# Reading a nanobody interface with a HicB-like antitoxin

## The starting interface

The starting design is a 113-residue nanobody modelled against a HicB-like antitoxin domain-containing protein from Lactobacillales. All structures here, and all effects judged from their interfaces, are computed rather than measured.

Target sequence: MNPITKIWRRKMKKRLVVYPAIFDDSENKKGVYSVEFPDVPDALTYGNSLAEALDRAPEALGLSLYELENLPDPSDINDIRKKNPQAIVNLVSVDLEKIRLTVKVPYVRKNTTLPADIAQQAEERNINFSETLLEGLKQKLKP

Starting nanobody: DVQLVESGGGLVQPGGSLRLSCAASESIAGLKNLAWYRQGPGEQRELVAVINIAGNTNYADSVKGRFTISRDNAKNMVYLLMSNLRPEDTAVYYCNRGSRYPWGQGTQVTVSS

In silico complex, binder last:
Amino acid sequence: MNPITKIWRRKMKKRLVVYPAIFDDSENKKGVYSVEFPDVPDALTYGNSLAEALDRAPEALGLSLYELENLPDPSDINDIRKKNPQAIVNLVSVDLEKIRLTVKVPYVRKNTTLPADIAQQAEERNINFSETLLEGLKQKLKP
Amino acid sequence: DVQLVESGGGLVQPGGSLRLSCAASESIAGLKNLAWYRQGPGEQRELVAVINIAGNTNYADSVKGRFTISRDNAKNMVYLLMSNLRPEDTAVYYCNRGSRYPWGQGTQVTVSS
């Protein structure tokens, strides 16, 4: 085996997850499905056909989860089916790392002022100001 | 819980335009999905437009090309720009983040000559 073949075996990082999804056309015209995830209430999409709904479901799931370090536990699909006998219940998988790499999160510019000595020290240590500010704000925004 | 309040409905003639607004009680910047639904007389409520946190949109075939959903995270607003309105667009329109969340009062759109 040559060195190039060994290098090519190094895979991109993956973060695969699977969750049950409810595909329901009872609140829409027949054949138009809303897609919801019992374990991920923020995940929502729909399709003008079941095929489109299935095609869009992984992105909806991934967008809701990709920032989380600790993921919710998936429900048992059979329990979900029992609670939703009139809906299609199916497993949906997504690679959260792939979603993270393709997401363009809206950002706003905020200008701020820091003491010069602190700013210089941060620059010397290659500290990312925007990431540091974001982390601090996330901590303050916790309930 | 985020409260969403619909406004901007009214009476409009066929072919006209109307912009619906949805004001949120809290920041919408972190909300993964925002949607407009509608319910016509004697009909079930239906999903008509979705916009996700990445800005991707999806529309019901019946409104595709005529309606545009948008979100303004700075103003905590969701909009539905409706153009080339038809009588069958007559409905109460609702803004929500999924059908499992509480519904607001909605805003009435009536398309009539």
């Amino acid at each position: 085996m040559n060195p190039i073949t060994k290098i090519w075996r190094r895979k991109m990082k993956k973060r695969l997850v699977v969750y049950p999804a409810i595909f329901d056309d009872s609140e829409n015209k027949k054949g138009v499905y809303s897609v919801e995830f019992p374990d991920v209430p923020d995940a929502l999409t729909y399709g003008n056909s079941l095929a489109e709904a299935l095609d869009r479901a992984p992105e909806a799931l991934g967008l809701s989860l990709y920032e989380l370090e600790n993921l919710p536990d998936p429900s048992d699909i059979n329990d979900i089916r029992k609670k939703n006998p009139q809906a299609i219940v199916n497993l949906v998988s997504v690679d959260l790392e792939k979603i993270r790499l393709t997401v363009k999160v809206p950002y706003v510019r905020k200008n701020t002022t820091l003491p010069a000595d602190i700013a210089q020290q941060a620059e010397e240590r290659n500290i990312n100001f925007s990431e540091t500010l974001l982390e601090g704000l996330k901590q303050k925004l916790k309930p | 819980d985020v409260q969403l309040v619909e406004s901007g409905g009214g009476l409009v003639q066929p072919g006209g335009s109307l912009r619906l607004s949805c004001a949120a009680s809290e920041s919408i910047a972190g909300l993964k999905n925002l949607a407009w639904y509608r319910q016509g007389p004697g009909e079930q409520r239906e999903l008509v437009a979705v916009i996700n946190i990445a800005g991707n949109t999806n529309y019901a075939d019946s409104v595709k090309g005529r309606f545009t959903i948008s979100r303004d995270n700075a103003k905590n607003m969701v909009y539905l720009l409706m153009s080339n309105l038809r009588p069958e667009d007559t409905a109460v329109y609702y803004c929500n983040r999924g059908s499992r969340y509480p519904w607001g009062q909605g805003t009435q759109v009536t398309v009539s000559s």

Numbering runs sequentially along each chain, not by an antibody scheme. The nanobody's CDR1 loop meets target D42, L44, S64 and E67. CDR2 and nearby framework lie along target Y46 and N48 and helical residues R56, E59 and L63, while CDR3 reaches target E36 and D42.

Each candidate is compared with the parent sequence, the best design so far. Mutations are always in the nanobody.

## The CDR2 and CDR3 contacts

Candidate 1 is N58D/Y101W. N58 hydrogen-bonds to target Y46's backbone and packs against Y46 and R56; Y101 hydrogen-bonds to target D42. Does predicted binding survive intact?

Result: No, it weakens. No reliable pose emerges, so neither the added charge nor the larger ring can be singled out.

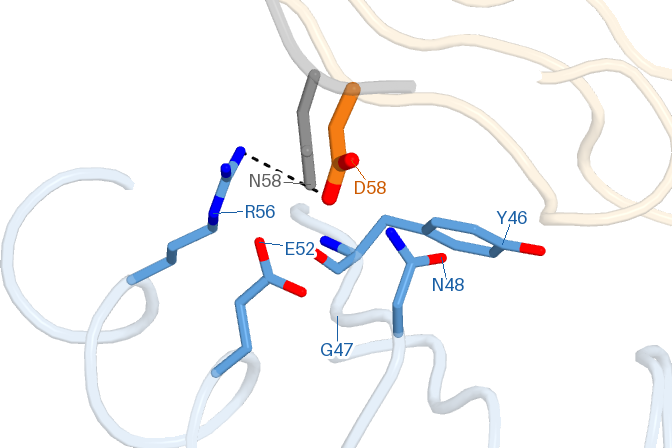
N58D near target Y46, N48 and R56, with the old side chain gray, the new one orange and target residues blue. Only one of the repeated predictions is pictured each time, with dashes for its possible hydrogen bonds; the text follows the consensus of the predictions, so the two can differ.

Candidate 2, N52G, removes a side chain resting against target L63. Which word describes the predicted binding consequence?

Result: Decline. The complex cannot be placed with confidence. Glycine may sacrifice useful packing and make CDR2 too flexible.

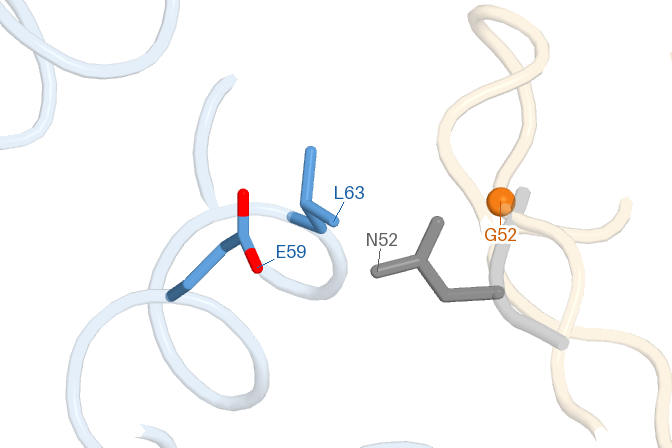
N52G beside target E59 and L63.

Candidate 3, R100K, changes an arginine salt-bridged to target E36. What does it do to predicted affinity?

Result: Nothing meaningful. K100 hydrogen-bonds to target F37's backbone instead, suggesting that the original salt bridge is dispensable.

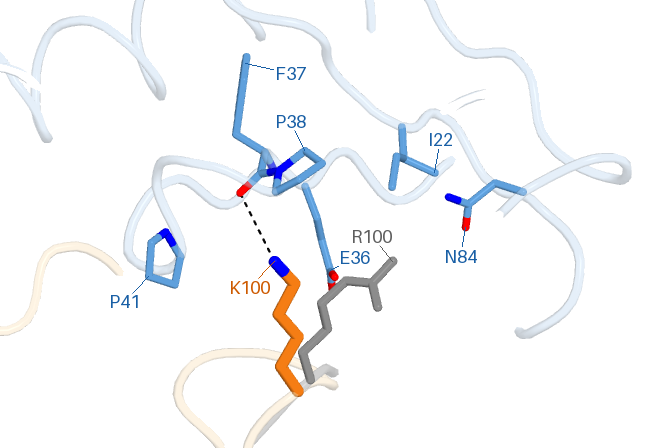
R100K near target E36, F37 and P41.

Candidate 4 is I53M/S99K. I53 grazes target L63 and P106, while S99 hydrogen-bonds to target E36. What is the predicted verdict?

Result: Neutral. M53 only brushes target L63, Y66 and E67. K99 packs against target E36 and forms salt bridges with D24 and E27, which may merely offset the lost hydrogen bonds. The starting design remains the parent sequence.

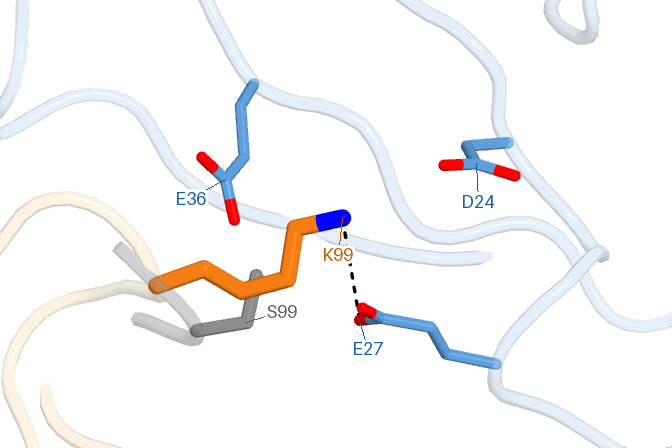
S99K with target D24, E27 and E36.

## Around the target's L44 and L63

Candidate 5 is N33F/A54L. N33 hydrogen-bonds to target D42's backbone and contacts L44; A54 lightly touches target L63 and K104. Does predicted binding come through intact?

Result: Yes, and it improves. F33 nestles against target A43, L44, A60 and L63, while L54 meets target E59, L63 and V103. Covering this largely nonpolar surface probably outweighs the lost polar contacts, including R97's salt bridge to target D42. Either mutation could contribute, and both enter the parent sequence.

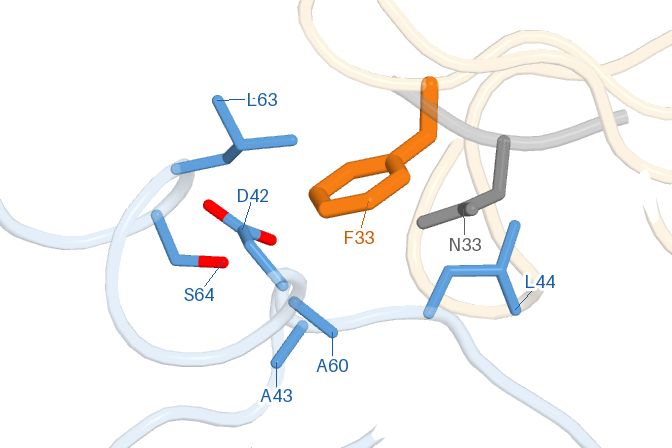
N33F among target A43, L44, A60 and L63.

Candidate 6 is S27G/L54I. S27 has no lasting target contact, while L54 leans on target E59, L63 and V103. What is the expected effect on binding?

Result: Improvement. I54 keeps target E59 and V103 but trades L63 for T102, while G27 stays clear. The branched isoleucine may fit better, or glycine may relax CDR1. Both are carried forward.

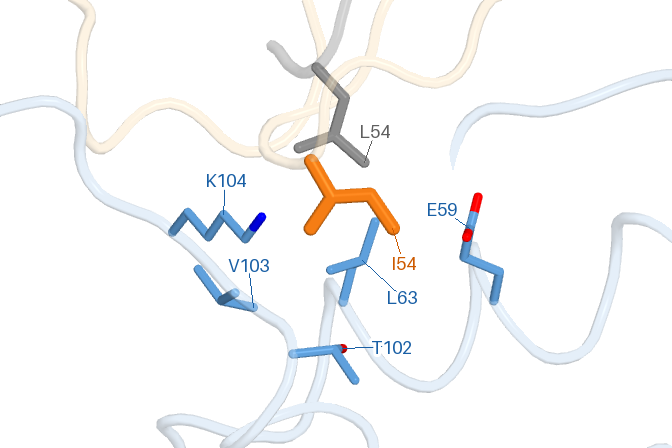
L54I near target E59, L63, T102 and V103.

Candidate 7 is T57V/G98D. T57's backbone hydrogen-bonds to target R56, and G98 skims target L44. What happens to predicted affinity?

Result: It falls sharply. V57 loses that bond, D98 presses against target L44, and R100 loses the salt bridge it makes to target D42 in the parent sequence. A carboxylate against leucine is plausibly costly, but so is the disturbance at 57.

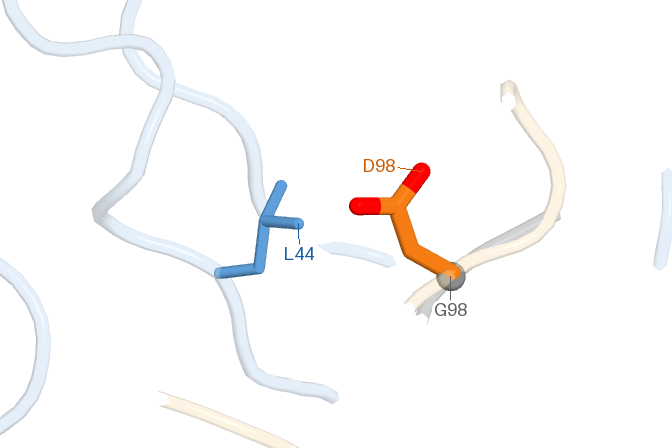
G98D beside target L44, with the old binder laid onto the new pose.

Candidate 8 is F33H/Y101R. F33 lies against target A43, L44, A60 and L63, while Y101 now just grazes target D42. What verdict does the prediction give?

Result: Detrimental. H33 hydrogen-bonds to the backbone of target D42 and L44, and R101 forms a salt bridge with D42. However, positions 33 and 53 lose their packing against target L63, and N56 loses its bond to target E59. The new polar contacts apparently cannot compensate, though the mutations' effects are inseparable.

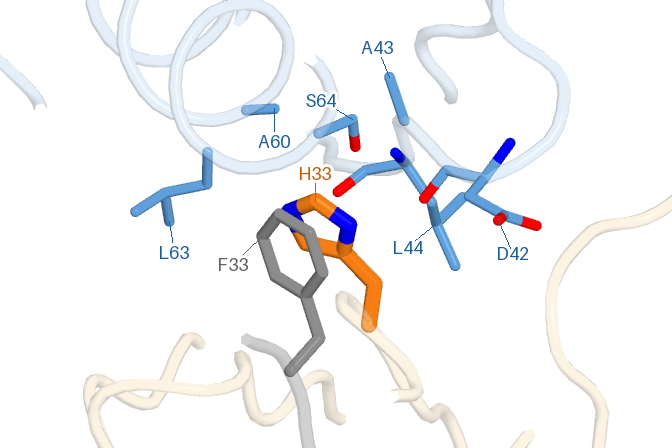
F33H with target D42, L44, A60 and L63.

Candidate 9 is N52R/Y101D. N52 now hydrogen-bonds to target E59 and contacts L63; Y101 brushes target D42. Is predicted binding preserved?

Result: No, it weakens greatly, leaving no trustworthy pose. Arginine might crowd the site at 52, while aspartate at 101 could repel target D42.

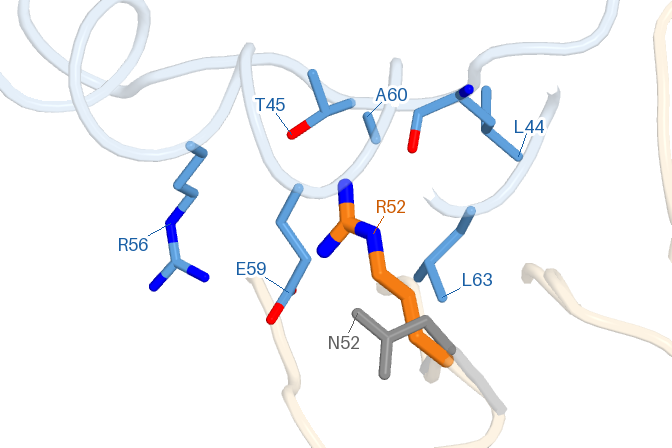
N52R near target E59 and L63, with the variant laid onto the earlier design's pose.

## The tips of the binding loops

Candidate 10 is I53V/Y101I. I53 rests on target L63 and V103, and Y101 lightly meets target D42. Which word sums up the predicted change in binding?

Result: Decline, and a steep one. V53 retains only target L63, and I101 has no stable partner. Nanobody K32, V50 and T57 also lose contacts, suggesting that one or both smaller side chains unsettle the wider interface.

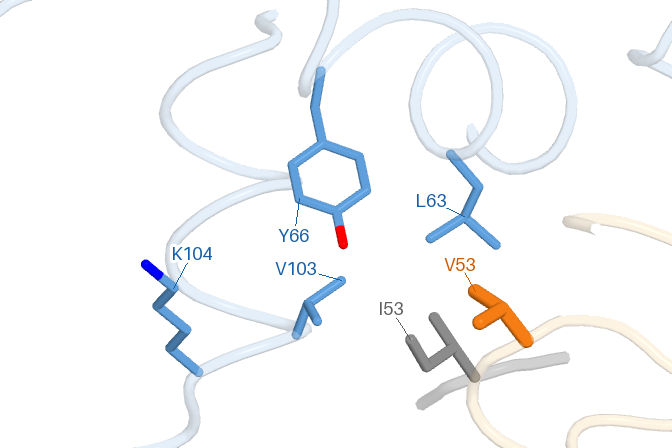
I53V near target L63, Y66 and V103.

Candidate 11, A29I, enlarges a CDR1 residue with no consistent target contact. How does predicted affinity respond?

Result: It holds steady. I29 also finds no lasting partner, so its extra nonpolar surface probably goes unused. The parent sequence keeps alanine.

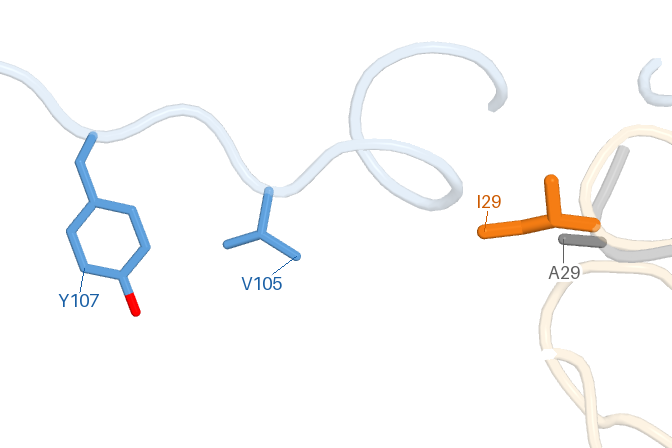
A29I with target V105 and Y107.

Candidate 12, I53L, moves the branch in a side chain touching target L63 and V103. What is the computed verdict?

Result: Strongly detrimental. L53 turns to target Y66 instead, while V50 loses target L44 and R100 loses its salt bridge to D42. Shape seems to matter now that I53 packs firmly; methionine was tolerated, alongside S99K, when this position only grazed the target.

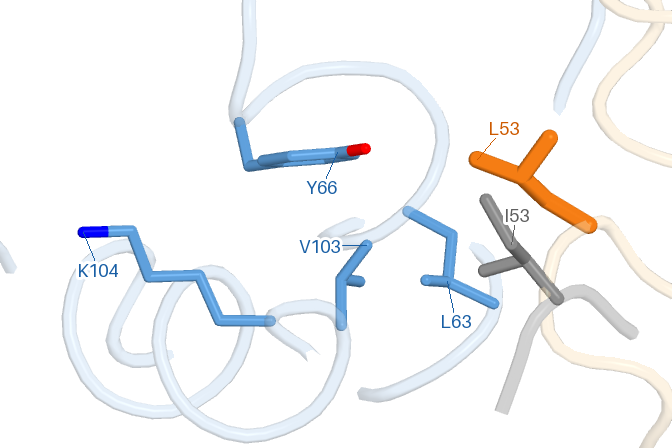
I53L among target L63, Y66 and V103.

## Along the target's P41 to Y46 loop

Candidate 13, N58Q, lengthens an amide that hydrogen-bonds to target Y46's backbone and lies against Y46 and R56. Does predicted binding hold up?

Result: Yes, and it improves. Q58 keeps those contacts and adds a hydrogen bond to target T45. The extra methylene probably provides reach while preserving the neutral amide. Q58 joins the parent sequence.

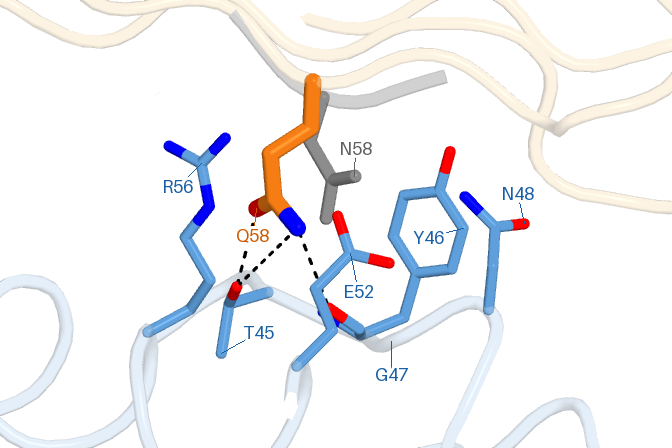
N58Q beside target T45, Y46 and R56.

Candidate 14, F33Y, adds a hydroxyl to the ring contacting target A43, L44, A60 and L63. What verdict captures the expected binding consequence?

Result: Decline, by a wide margin. Y33 hydrogen-bonds to target A60's backbone but loses A43 and L63, and K32, V50 and R100 lose contacts too. Accommodating the hydroxyl probably displaces the ring from a snug site.

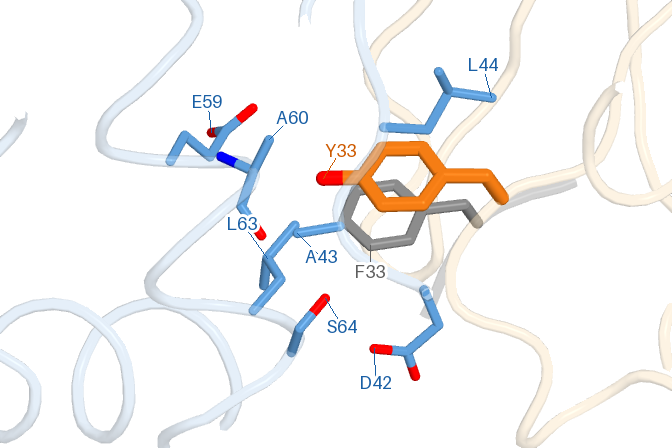
F33Y among target A43, L44, A60 and L63.

Candidate 15, R100I, replaces a residue that packs against target P41 and forms a salt bridge with D42. What does this do to modelled affinity?

Result: Little changes. I100 packs against both, although Y101 loses the hydrogen bond it makes to target D42 in the parent sequence. Packing may substitute for charge here. R100 stays.

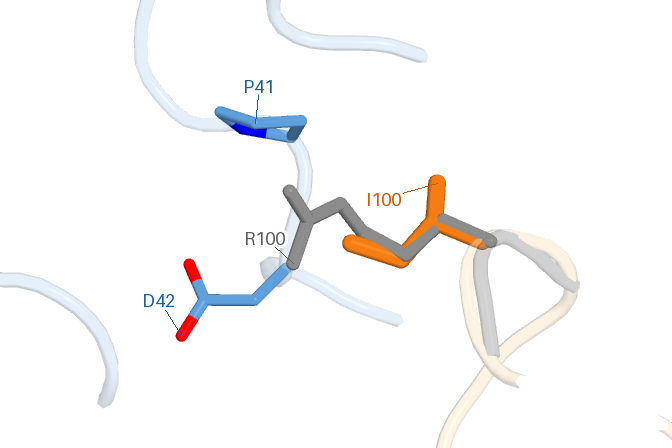
R100I beside target P41 and D42, with the old binder laid onto the new pose.

Candidate 16 is R97Q/Y101E. R97 grazes target L44, while Y101 both contacts and hydrogen-bonds to target D42. What is the predicted verdict on this pair?

Result: Detrimental. Neither new residue holds a target contact, and R100 loses target P41. Removing a positive charge and adding a negative one probably suits the acidic target D42 poorly.

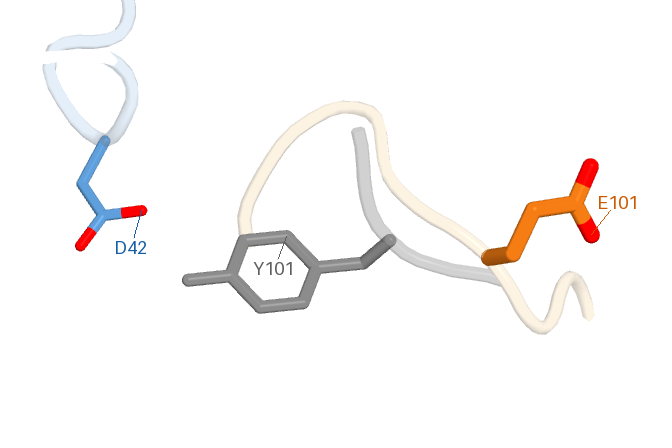
Y101E near target D42.

Candidate 17, F33I, puts a branched side chain in place of the ring touching target A43, L44, A60 and L63. Does predicted binding remain intact?

Result: No, it weakens markedly. I33 reaches only target L44, the pose moves, and V50 and T57 lose contacts. Hydrophobicity alone seems insufficient without the ring's breadth.

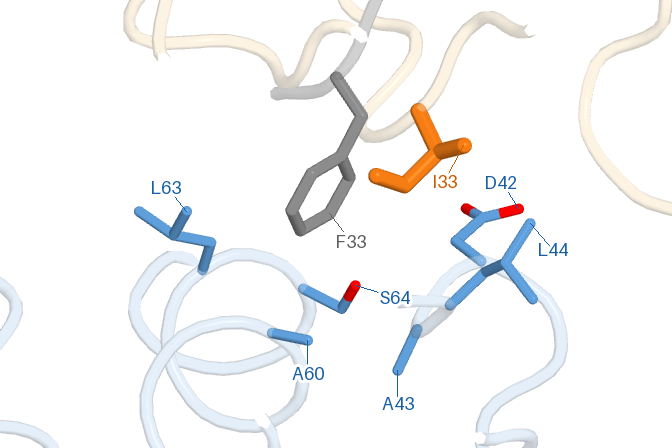
F33I with target A43, L44, A60 and L63.

Candidate 18 is T57Q/Q58K. T57's backbone bonds to target R56; Q58 hydrogen-bonds to target T45 and Y46 and packs against Y46 and R56. How is binding predicted to change?

Result: Decline, and a severe one. No dependable pose remains. Lysine could repel target R56 and cannot accept hydrogen bonds, but T57Q may also contribute.

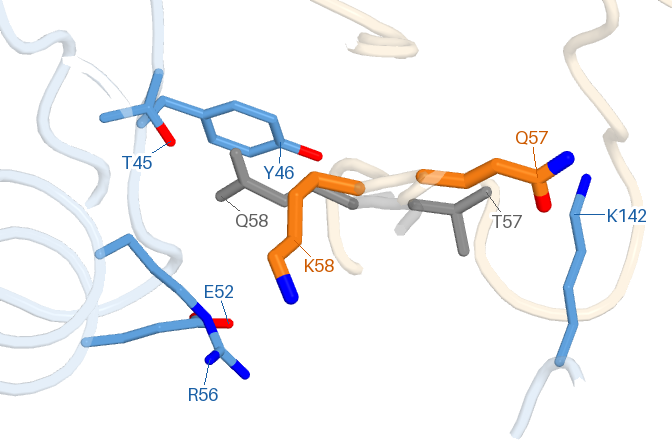
T57Q/Q58K near target T45, Y46 and R56.

## What this target wants

The best design is candidate 13, carrying S27G/N33F/A54I/N58Q relative to the start. It is predicted to bind far better, with a confidently modelled interface.

Its sequence: DVQLVESGGGLVQPGGSLRLSCAASEGIAGLKFLAWYRQGPGEQRELVAVINIIGNTQYADSVKGRFTISRDNAKNMVYLLMSNLRPEDTAVYYCNRGSRYPWGQGTQVTVSS

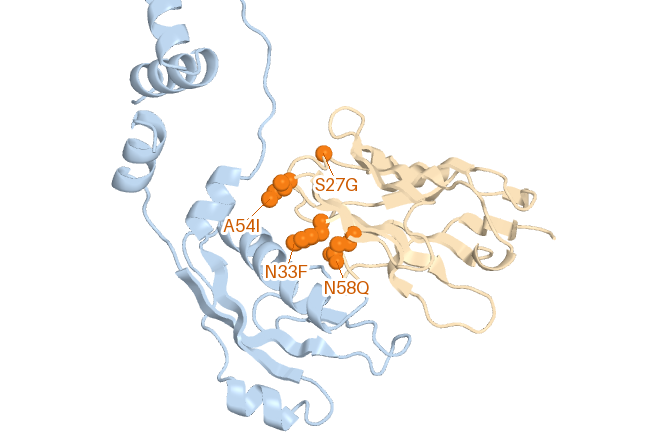
The whole final complex, target pale blue and nanobody pale orange, with side chains that differ from the start as orange spheres.

The predictions favor phenylalanine at nanobody position 33, spanning target A43, L44, A60 and L63. They favor isoleucine at 53 against target L63, and at 54 against T102 and V103, though the evidence for I54 comes from paired mutations. Neutral amides suit 52, beside target E59 and L63, and 58, where glutamine reaches target T45 and Y46.

The modelled interface also rests on K32's salt bridge to target E67, N56's bond to target E59, packing by L47 and V50 against target Y46, and backbone bonds from nanobody residues 59 to 61 to target Y46 and N48. None of these nanobody residues was varied. T57 and Y101 look worth keeping, although every replacement came with another mutation. Positions 29, 99 and 100 appear more forgiving.

The predictions argue against polar or non-aromatic replacements at 33, glycine at 52 and leucine at 53 and, less certainly, against charge at 58 or acidic residues near target D42 and L44. An extra hydrogen bond appears worthwhile only when the surrounding packing survives.